Mutational analysis of a minibinder against an actinomycete phosphopantetheine-binding protein

The target is a phosphopantetheine-binding protein from Actinomycetes, or possibly one domain of it.

Target sequence: MTQPDNVDLSDAVQPYIAPRTEVEHLIADVWAEALGRDRIGVHDDFFDLGGQSLQVTRVINRIQLLTGLEVDLRAFFEAPTVAGLADHVLEQFAALPESEKNRAEA

Starting minibinder, 84 residues: DKELERRLKFLKDLYKFLQQIIKELEEELEKRKKEKEKKDDDDEDEEYVTYLIKKNRNNFKSNQDWLREMIPELERERERRRQQ

A model of the two together, with the target as the first chain:
């Protein structure tokens, strides 16, 4: 048995959790490229991974171009993880006018 | 105080990078406008790309507006802490 039952909350290193949805995969890939990493766990904090102002700009620009959806900085800073950004992207898609949703899916 | 200074520097750098990307997107839009005028061409795919570039630029402008409000607010907080 090598799995510890004791959780060290003082120096929490997030366990790796792989992307679970297509949106999480897309965002994780964008982050990996921007941060120069092989993989990104969906709960990894962008800034703990070494993300800086330039990478924030690049990530937002890339996601907006790939999805056609708007990414708000406020939402990004409130939950700066792949999972959080994926939730924000899905909320932006849900908020689209119905005519624009049909074009995006086509 | 040290954390507040770090946040201010980060946001000011971000504001500067947003200015640069907005400028680049505006230049790309102007280039595409001139190219369309010369060709007199109604390319639906090209118009959709232009639409996406405009949307992206407008969102960066909106994000920059949010920073323009937040940075002075943090600067005022820094000044309040210095007067303690």
């Amino acid at each position: 048995m090598t799995q510890p039952d004791n959780v060290d909350l003082s120096d929490a290193v997030q366990p790796y959790i792989a992307p679970r949805t297509e949106v999480e995969h897309l965002i994780a890939d964008v982050w990996a490229e921007a941060l120069g990493r092989d993989r990104i766990g969906v709960h990894d904090d962008f800034f703990d991974l070494g993300g800086q102002s330039l990478q924030v700009t690049r990530v937002i620009n890339r996601i907006q171009l790939l999805t056609g959806l708007e990414v708000d900085l406020r939402a990004f800073f409130e939950a700066p993880t792949v999972a959080g950004l994926a939730d924000h992207v899905l909320e932006q898609f849900a908020a689209l006018p119905e005519s624009e949703k049909n074009r995006a899916e086509a | 105080d040290k954390e507040l200074e770090r946040r201010l520097k980060f946001l000011k750098d971000l504001y500067k990078f947003l200015q640069q990307i907005i400028k680049e997107l505006e230049e790309e839009l102007e280039k595409r406008k001139k190219e369309k005028e010369k060709k007199d061409d109604d390319d639906e795919d090209e118009e959709y790309v232009t639409y996406l570039i405009k949307k992206n630029r407008n969102n960066f402008k909106s994000n920059q507006d949010w920073l323009r409000e937040m940075i002075p607010e943090l600067e005022r907080e820094r000044e309040r802490r210095r007067q303690q």

The site is largely helical. It includes the target's nonpolar Phe47, Leu54, Val56, Ile60, Leu73 and Phe77, its polar Ser53, Thr57, Asn61 and Gln64, and a loop bearing Gly68, Glu70, Val71 and Asp72. The binder faces it with two helices. All structures and outcomes here are computed, and none has been measured experimentally. Each variant is made from and compared with the reference, the best design up to that point, and every mutation is in the binder.

1. The first variant combines p.Asp13Pro, p.Phe17Leu, p.Asn56Tyr and p.Asn59Pro. On the target, Asp13 grazes Ser53, Phe17 rests against Ser53 and Leu54, Asn56 hydrogen-bonds to Asn61 and Gln64, and Asn59 bonds to Gln64 and the Val71 backbone. The variant scores far below the reference and has no reliable placement. A proline in each helix plausibly disrupts backbone hydrogen bonding, but the mutations cannot be judged separately.

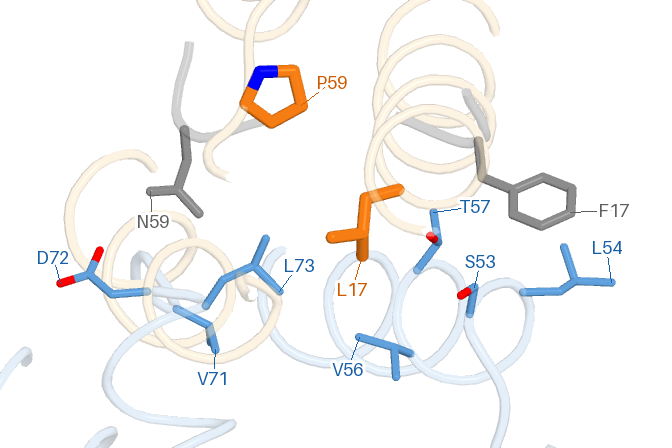
Mutations p.Phe17Leu and p.Asn59Pro, overlaid on the reference pose near target Ser53, Leu54 and Val71, with old side chains gray, new ones orange and target residues blue. Only one of the repeated predictions is pictured each time, with dashes for its possible hydrogen bonds; the text counts only contacts that most of the models share.

2. In p.Lys55Leu, a second-helix lysine is replaced that hydrogen-bonds to the target's Gly68 backbone, lies against Glu70 and forms a salt bridge with Glu100. The modelled interaction gets weaker, and the binder's position becomes uncertain. Leucine offers neither a donor nor a positive charge, which probably matters on this acidic surface.

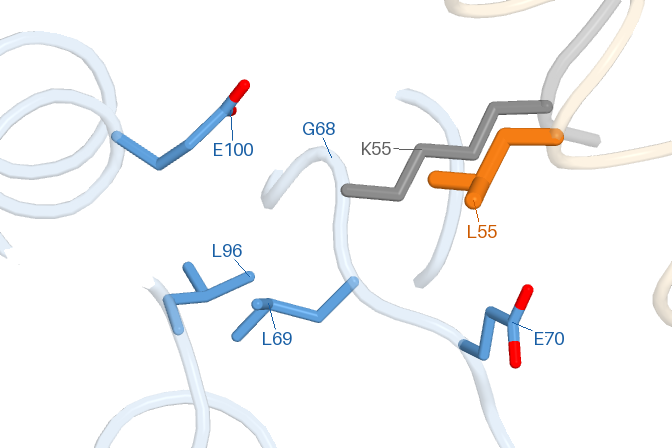
Mutation p.Lys55Leu beside target Gly68, Glu70 and Glu100.

3. The mutation p.Phe17Val removes the first-helix ring that covers target Ser53 and Leu54. This variant scores below the reference. No dependable pose emerges; valine may be too short to reach these residues, and its β-branching is unfavorable in a helix.

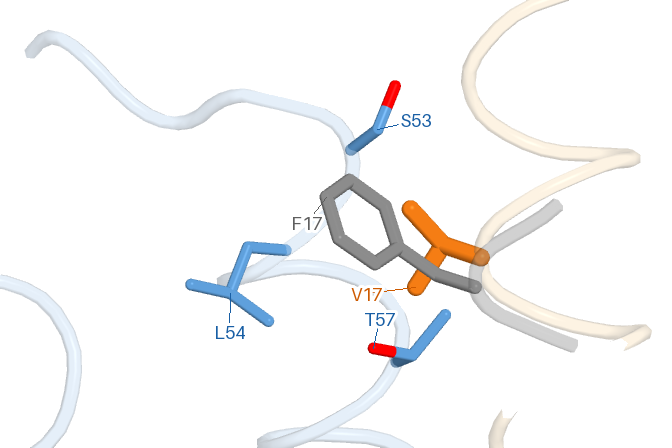
Mutation p.Phe17Val beside target Ser53, Leu54 and Thr57.

4. With p.Lys55Glu, the charge is reversed at the position that meets target Gly68, Glu70 and Glu100. The modelled interaction becomes much weaker, and the complex is no longer predicted with confidence. Repulsion from the target's glutamates would explain a heavier penalty than leucine incurs.

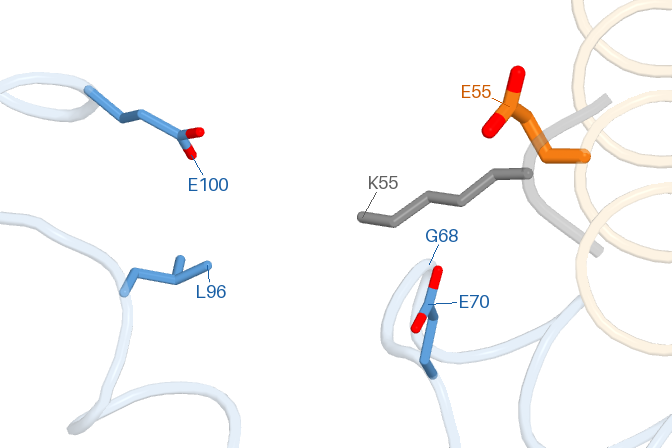
Mutation p.Lys55Glu beside target Gly68, Glu70 and Glu100.

5. The mutation p.Phe10Asn replaces a first-helix ring nestled among target Phe47, Gln52, Ser53 and Phe77. The result scores far below the reference. The binder finds no settled orientation, presumably because a small amide cannot fill this partly aromatic niche.

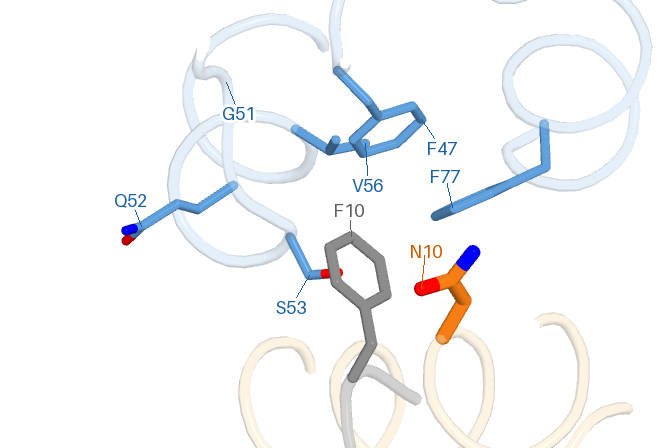
Mutation p.Phe10Asn among target Phe47, Gln52, Ser53 and Phe77.

6. In p.Asn63Tyr, the outgoing second-helix amide hydrogen-bonds to the backbone of target Val71 and Leu73. The modelled interaction weakens, leaving the pose in doubt. Asparagine can donate and accept bonds along an exposed backbone, an arrangement that a bulky phenol is unlikely to reproduce.

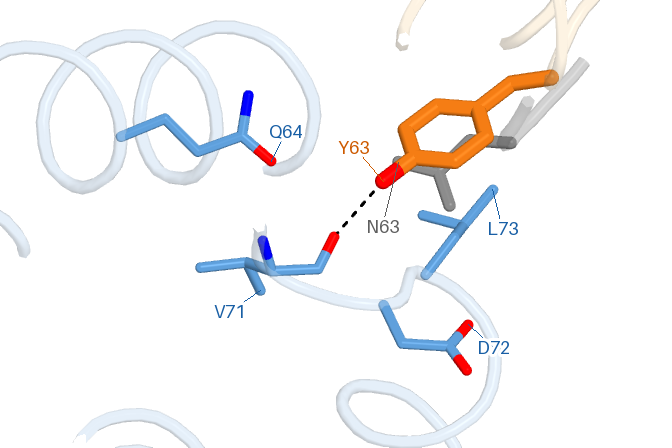
Mutation p.Asn63Tyr beside target Val71, Asp72 and Leu73.

7. This variant carries p.Phe17Val, p.Leu18Phe, p.Tyr51Glu and p.Leu52Tyr. On the target, Phe17 covers Ser53 and Leu54, Leu18 brushes Thr57 and Leu73, Tyr51 hydrogen-bonds to Glu100, and Leu52 just reaches Gly68. The combination scores far below the reference and cannot be placed reliably. Val17 is already unfavorable alone, and the other mutations may add crowding or charge repulsion.

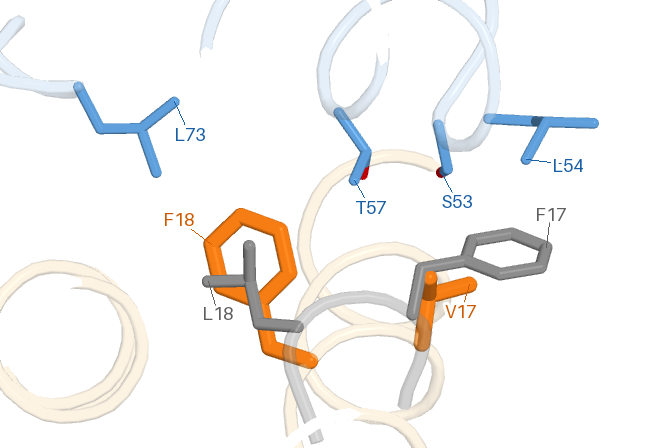
Mutations p.Phe17Val and p.Leu18Phe near target Ser53, Leu54, Thr57 and Leu73.

8. The mutation p.Lys55Ile puts a branched hydrocarbon in place of the lysine that engages target Gly68, Glu70 and Glu100. A weaker modelled interaction follows. Ile55 makes no lasting contact, and the binder's Tyr51 loses its bond to target Glu100, suggesting that the lysine helps organize this polar edge.

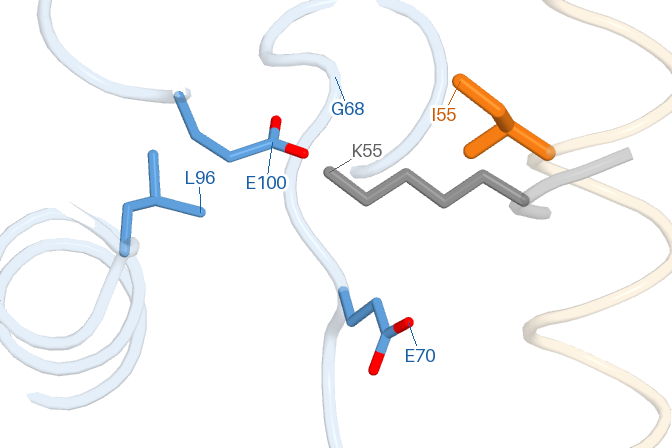
Mutation p.Lys55Ile beside target Gly68, Glu70 and Glu100.

9. In p.Asn56Ala, a methyl group replaces a second-helix side chain that hydrogen-bonds to target Asn61 and Gln64 and leans on Leu65. The variant scores far above the reference and takes its place. Ala56 only skims target Gln64 and Leu65, while the binder's Tyr51 gains packing against target Glu100. The contacts hardly explain so large a gain. Alanine may stabilize the helix or spare the cost of burying an amide.

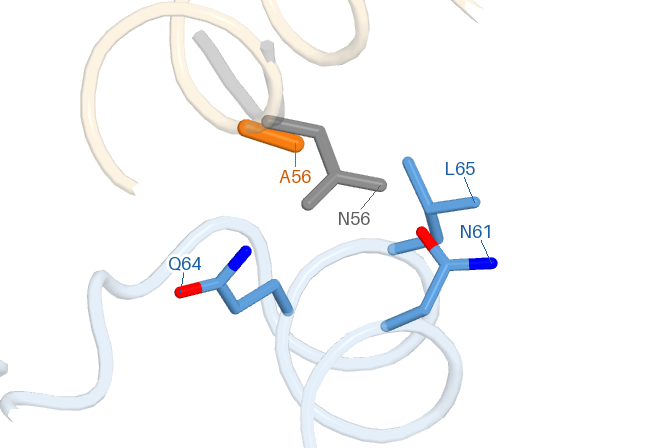
Mutation p.Asn56Ala beside target Asn61, Gln64 and Leu65.

10. The mutation p.Phe17Gln exchanges the ring, which now touches target Ser53, Leu54 and Thr57, for a flexible amide. The modelled interaction gets stronger, and this variant becomes the reference, with Ala56 retained. Gln17 still lies against target Ser53 and Leu54, although the binder's Leu67 loses contact with target Leu73. Glutamine has the reach and helical preference that valine lacks, and its polar tip may suit this partly polar surface better than a ring does.

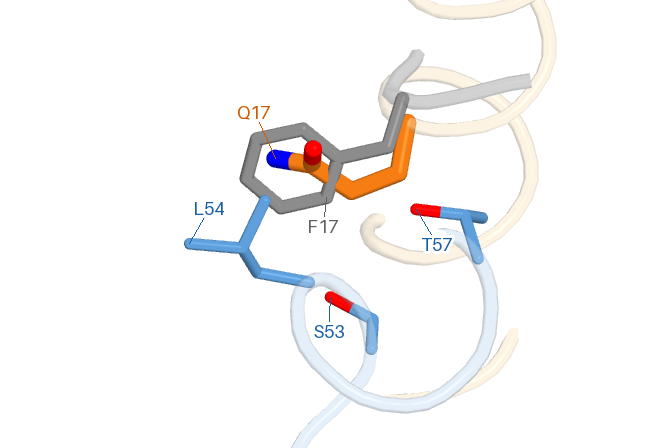
Mutation p.Phe17Gln beside target Ser53, Leu54 and Thr57.

11. Here p.Leu11Glu, p.Leu14Asn, p.Tyr51Glu and p.Asn63Gly are introduced together. On the target, Leu11 touches Phe77, Leu14 sits against Ser53, Val56 and Phe77, Tyr51 bonds to Glu100, and Asn63 bonds to the Val71 and Leu73 backbone. The modelled interaction is much weaker, with no trustworthy pose. The loss of both nonpolar packing and hydrogen bonding is a likely cause, though no single mutation is isolated.

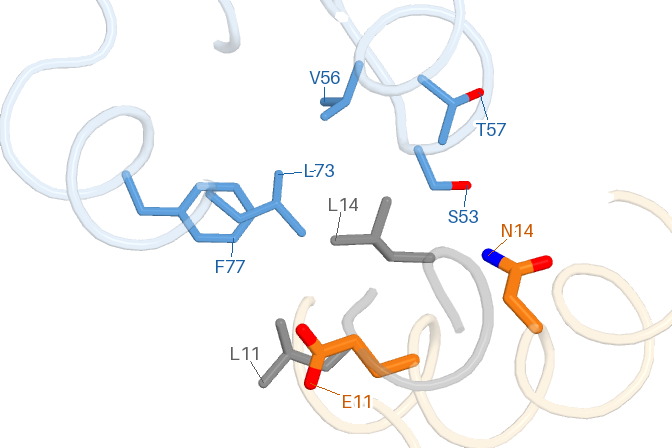
Mutations p.Leu14Asn and p.Leu11Glu, overlaid on the reference pose near target Ser53, Val56 and Phe77.

12. The mutation p.Leu52Tyr enlarges a second-helix residue in only glancing contact with target Leu65 and Gly68. It scores far below the reference. Tyr52 does rest against target Gly68, so the contacts leave the drop unexplained; the ring may be too bulky beside this loop.

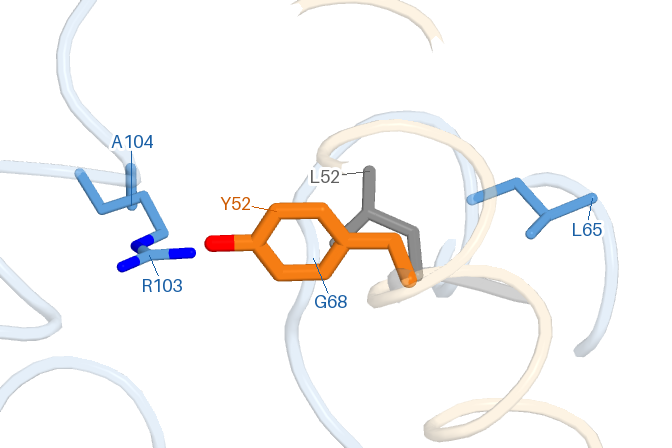
Mutation p.Leu52Tyr beside target Leu65 and Gly68.

13. In p.Leu11Phe, the first-helix leucine that meets target Phe77 becomes aromatic. The variant scores about level with the reference, and Leu11 is kept. Phe11 touches the same target ring, so either nonpolar side chain appears sufficient.

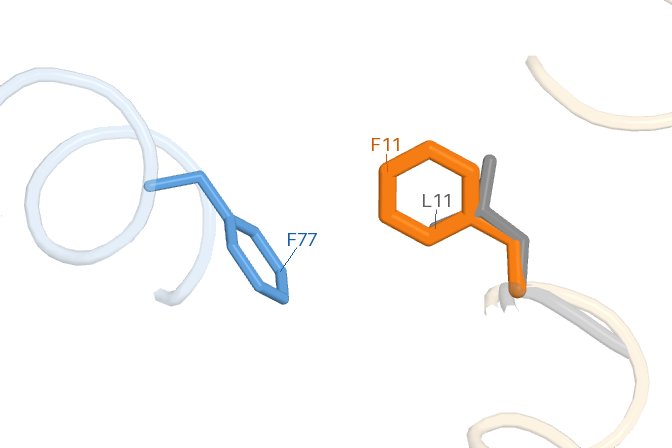
Mutation p.Leu11Phe beside target Phe77.

14. The mutation p.Phe60Pro affects a second-helix residue seated against target Ile60 and Asn61. The modelled interaction weakens sharply, and the binder's placement becomes unreliable. Proline removes the ring and probably distorts the helix, and either effect could be responsible.

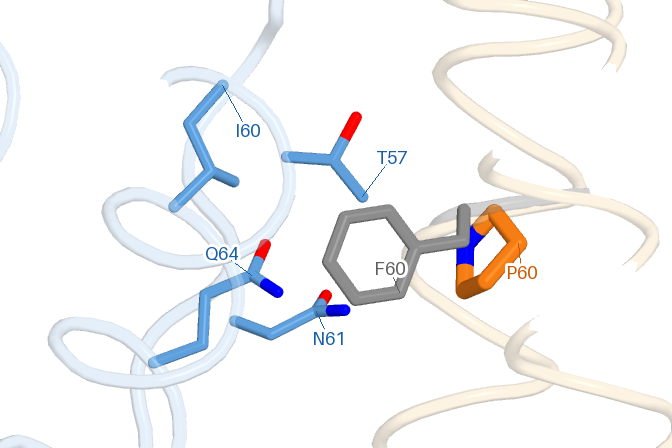
Mutation p.Phe60Pro beside target Thr57, Ile60 and Asn61.

15. This variant joins p.Leu18Val, p.Tyr51Arg, p.Asn59Ser and p.Ser62Lys. On the target, Leu18 touches Thr57, Tyr51 bonds to Glu100, and Asn59 bonds to Gln64 and the Val71 backbone while resting on Glu70; Ser62 has no regular partner. The variant scores above the reference, and all four mutations are carried forward. Lys62 forms a salt bridge with target Glu70, and Ser59 keeps the Gln64 bond and Glu70 contact but not the Val71 bond. Val18 makes only light contact and Arg51 none that persists. The binder's Gln17, Lys55 and Asn63 gain packing against target Thr57, Gly68 and Asp72, respectively. The salt bridge is a plausible contributor, but credit belongs to the set.

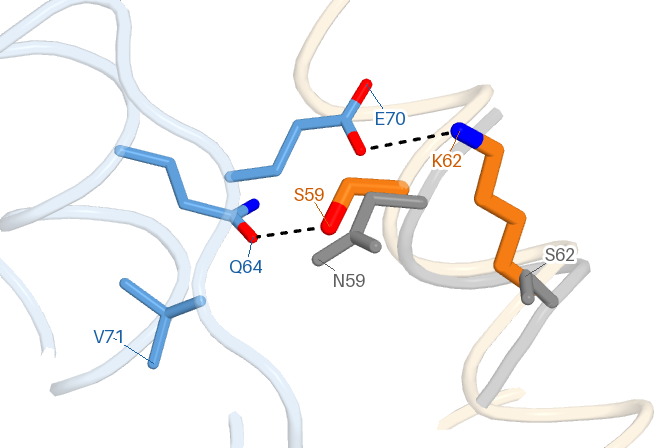
Mutations p.Asn59Ser and p.Ser62Lys beside target Gln64, Glu70 and Val71.

16. The mutation p.Lys55Arg preserves the charge of a residue that now bonds to the target's Gly68 backbone and lies along Gly68 and Glu70. The modelled interaction is essentially unchanged, so Lys55 stays. Arg55 keeps the backbone bond and the Glu70 contact and adds a salt bridge to target Glu100. A long, positively charged donor seems to matter more than that particular bridge.

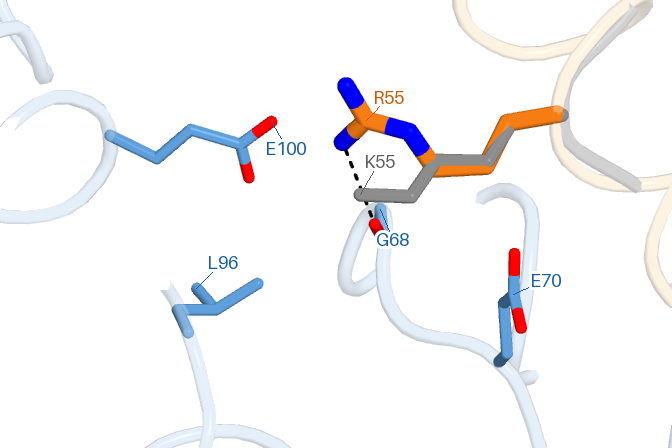
Mutation p.Lys55Arg beside target Gly68, Glu70 and Glu100.

17. In p.Arg51Trp, an indole replaces a second-helix arginine with no stable partner on the target. The two designs score about the same, and Arg51 is retained. Trp51 lies against target Arg103, which the binder's Tyr48 now also touches and bonds to through the target backbone. These peripheral contacts, near the end of the target chain, apparently add little.

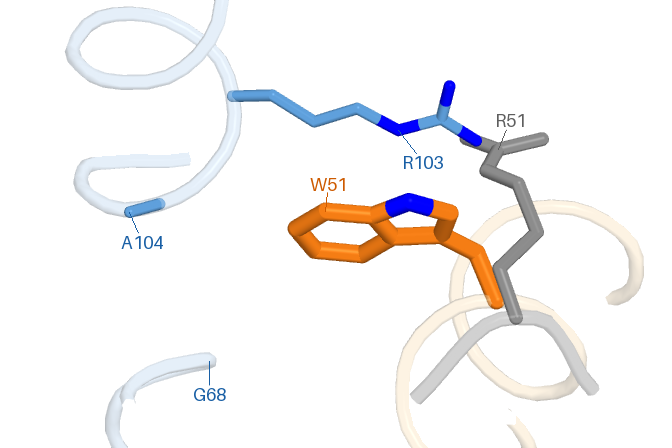
Mutation p.Arg51Trp near target Gly68, Arg103 and Ala104.

The best design overall is variant 15, which carries p.Phe17Gln, p.Leu18Val, p.Tyr51Arg, p.Asn56Ala, p.Asn59Ser and p.Ser62Lys. It scores far above the starting design, and its interface is predicted with confidence.

Final sequence: DKELERRLKFLKDLYKQVQQIIKELEEELEKRKKEKEKKDDDDEDEEYVTRLIKKARNSFKKNQDWLREMIPELERERERRRQQ

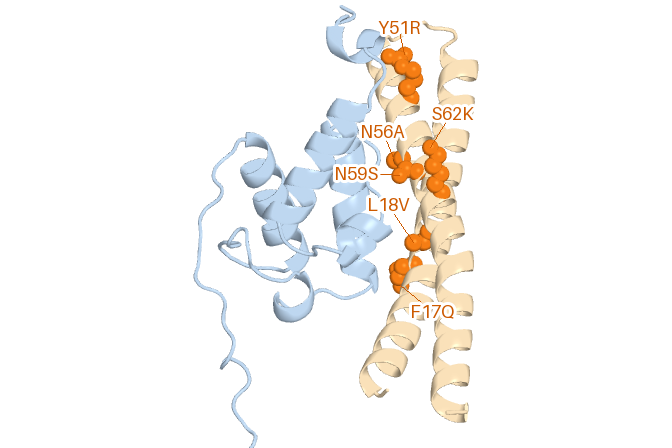
The final complex, with the target pale blue, the binder pale orange and side chains that differ from the start shown as orange spheres.

Against this target, the predictions favor nonpolar packing flanked by well-placed polar groups. The binder's Phe10, Leu11, Leu14, Trp66 and Leu67 cover the patch around target Phe47, Val56, Leu73 and Phe77, while its Ile21 and Phe60 meet target Thr57 and Asn61. Not all of these are tested individually, but position 10 prefers its ring to a small amide, and position 11 accepts leucine or phenylalanine. Among the residues tried, glutamine does best at binder position 17 and the small alanine at 56.

Along the target's loop, the predictions favor lysine or arginine at binder position 55 and asparagine at 63 to engage exposed backbone. Ser59 and Lys62, which face target Gln64 and Glu70, are supported as part of a set. They argue against acidic or aliphatic residues at binder position 55, valine at 17, tyrosine at 52 or 63, and proline within the contacting helices.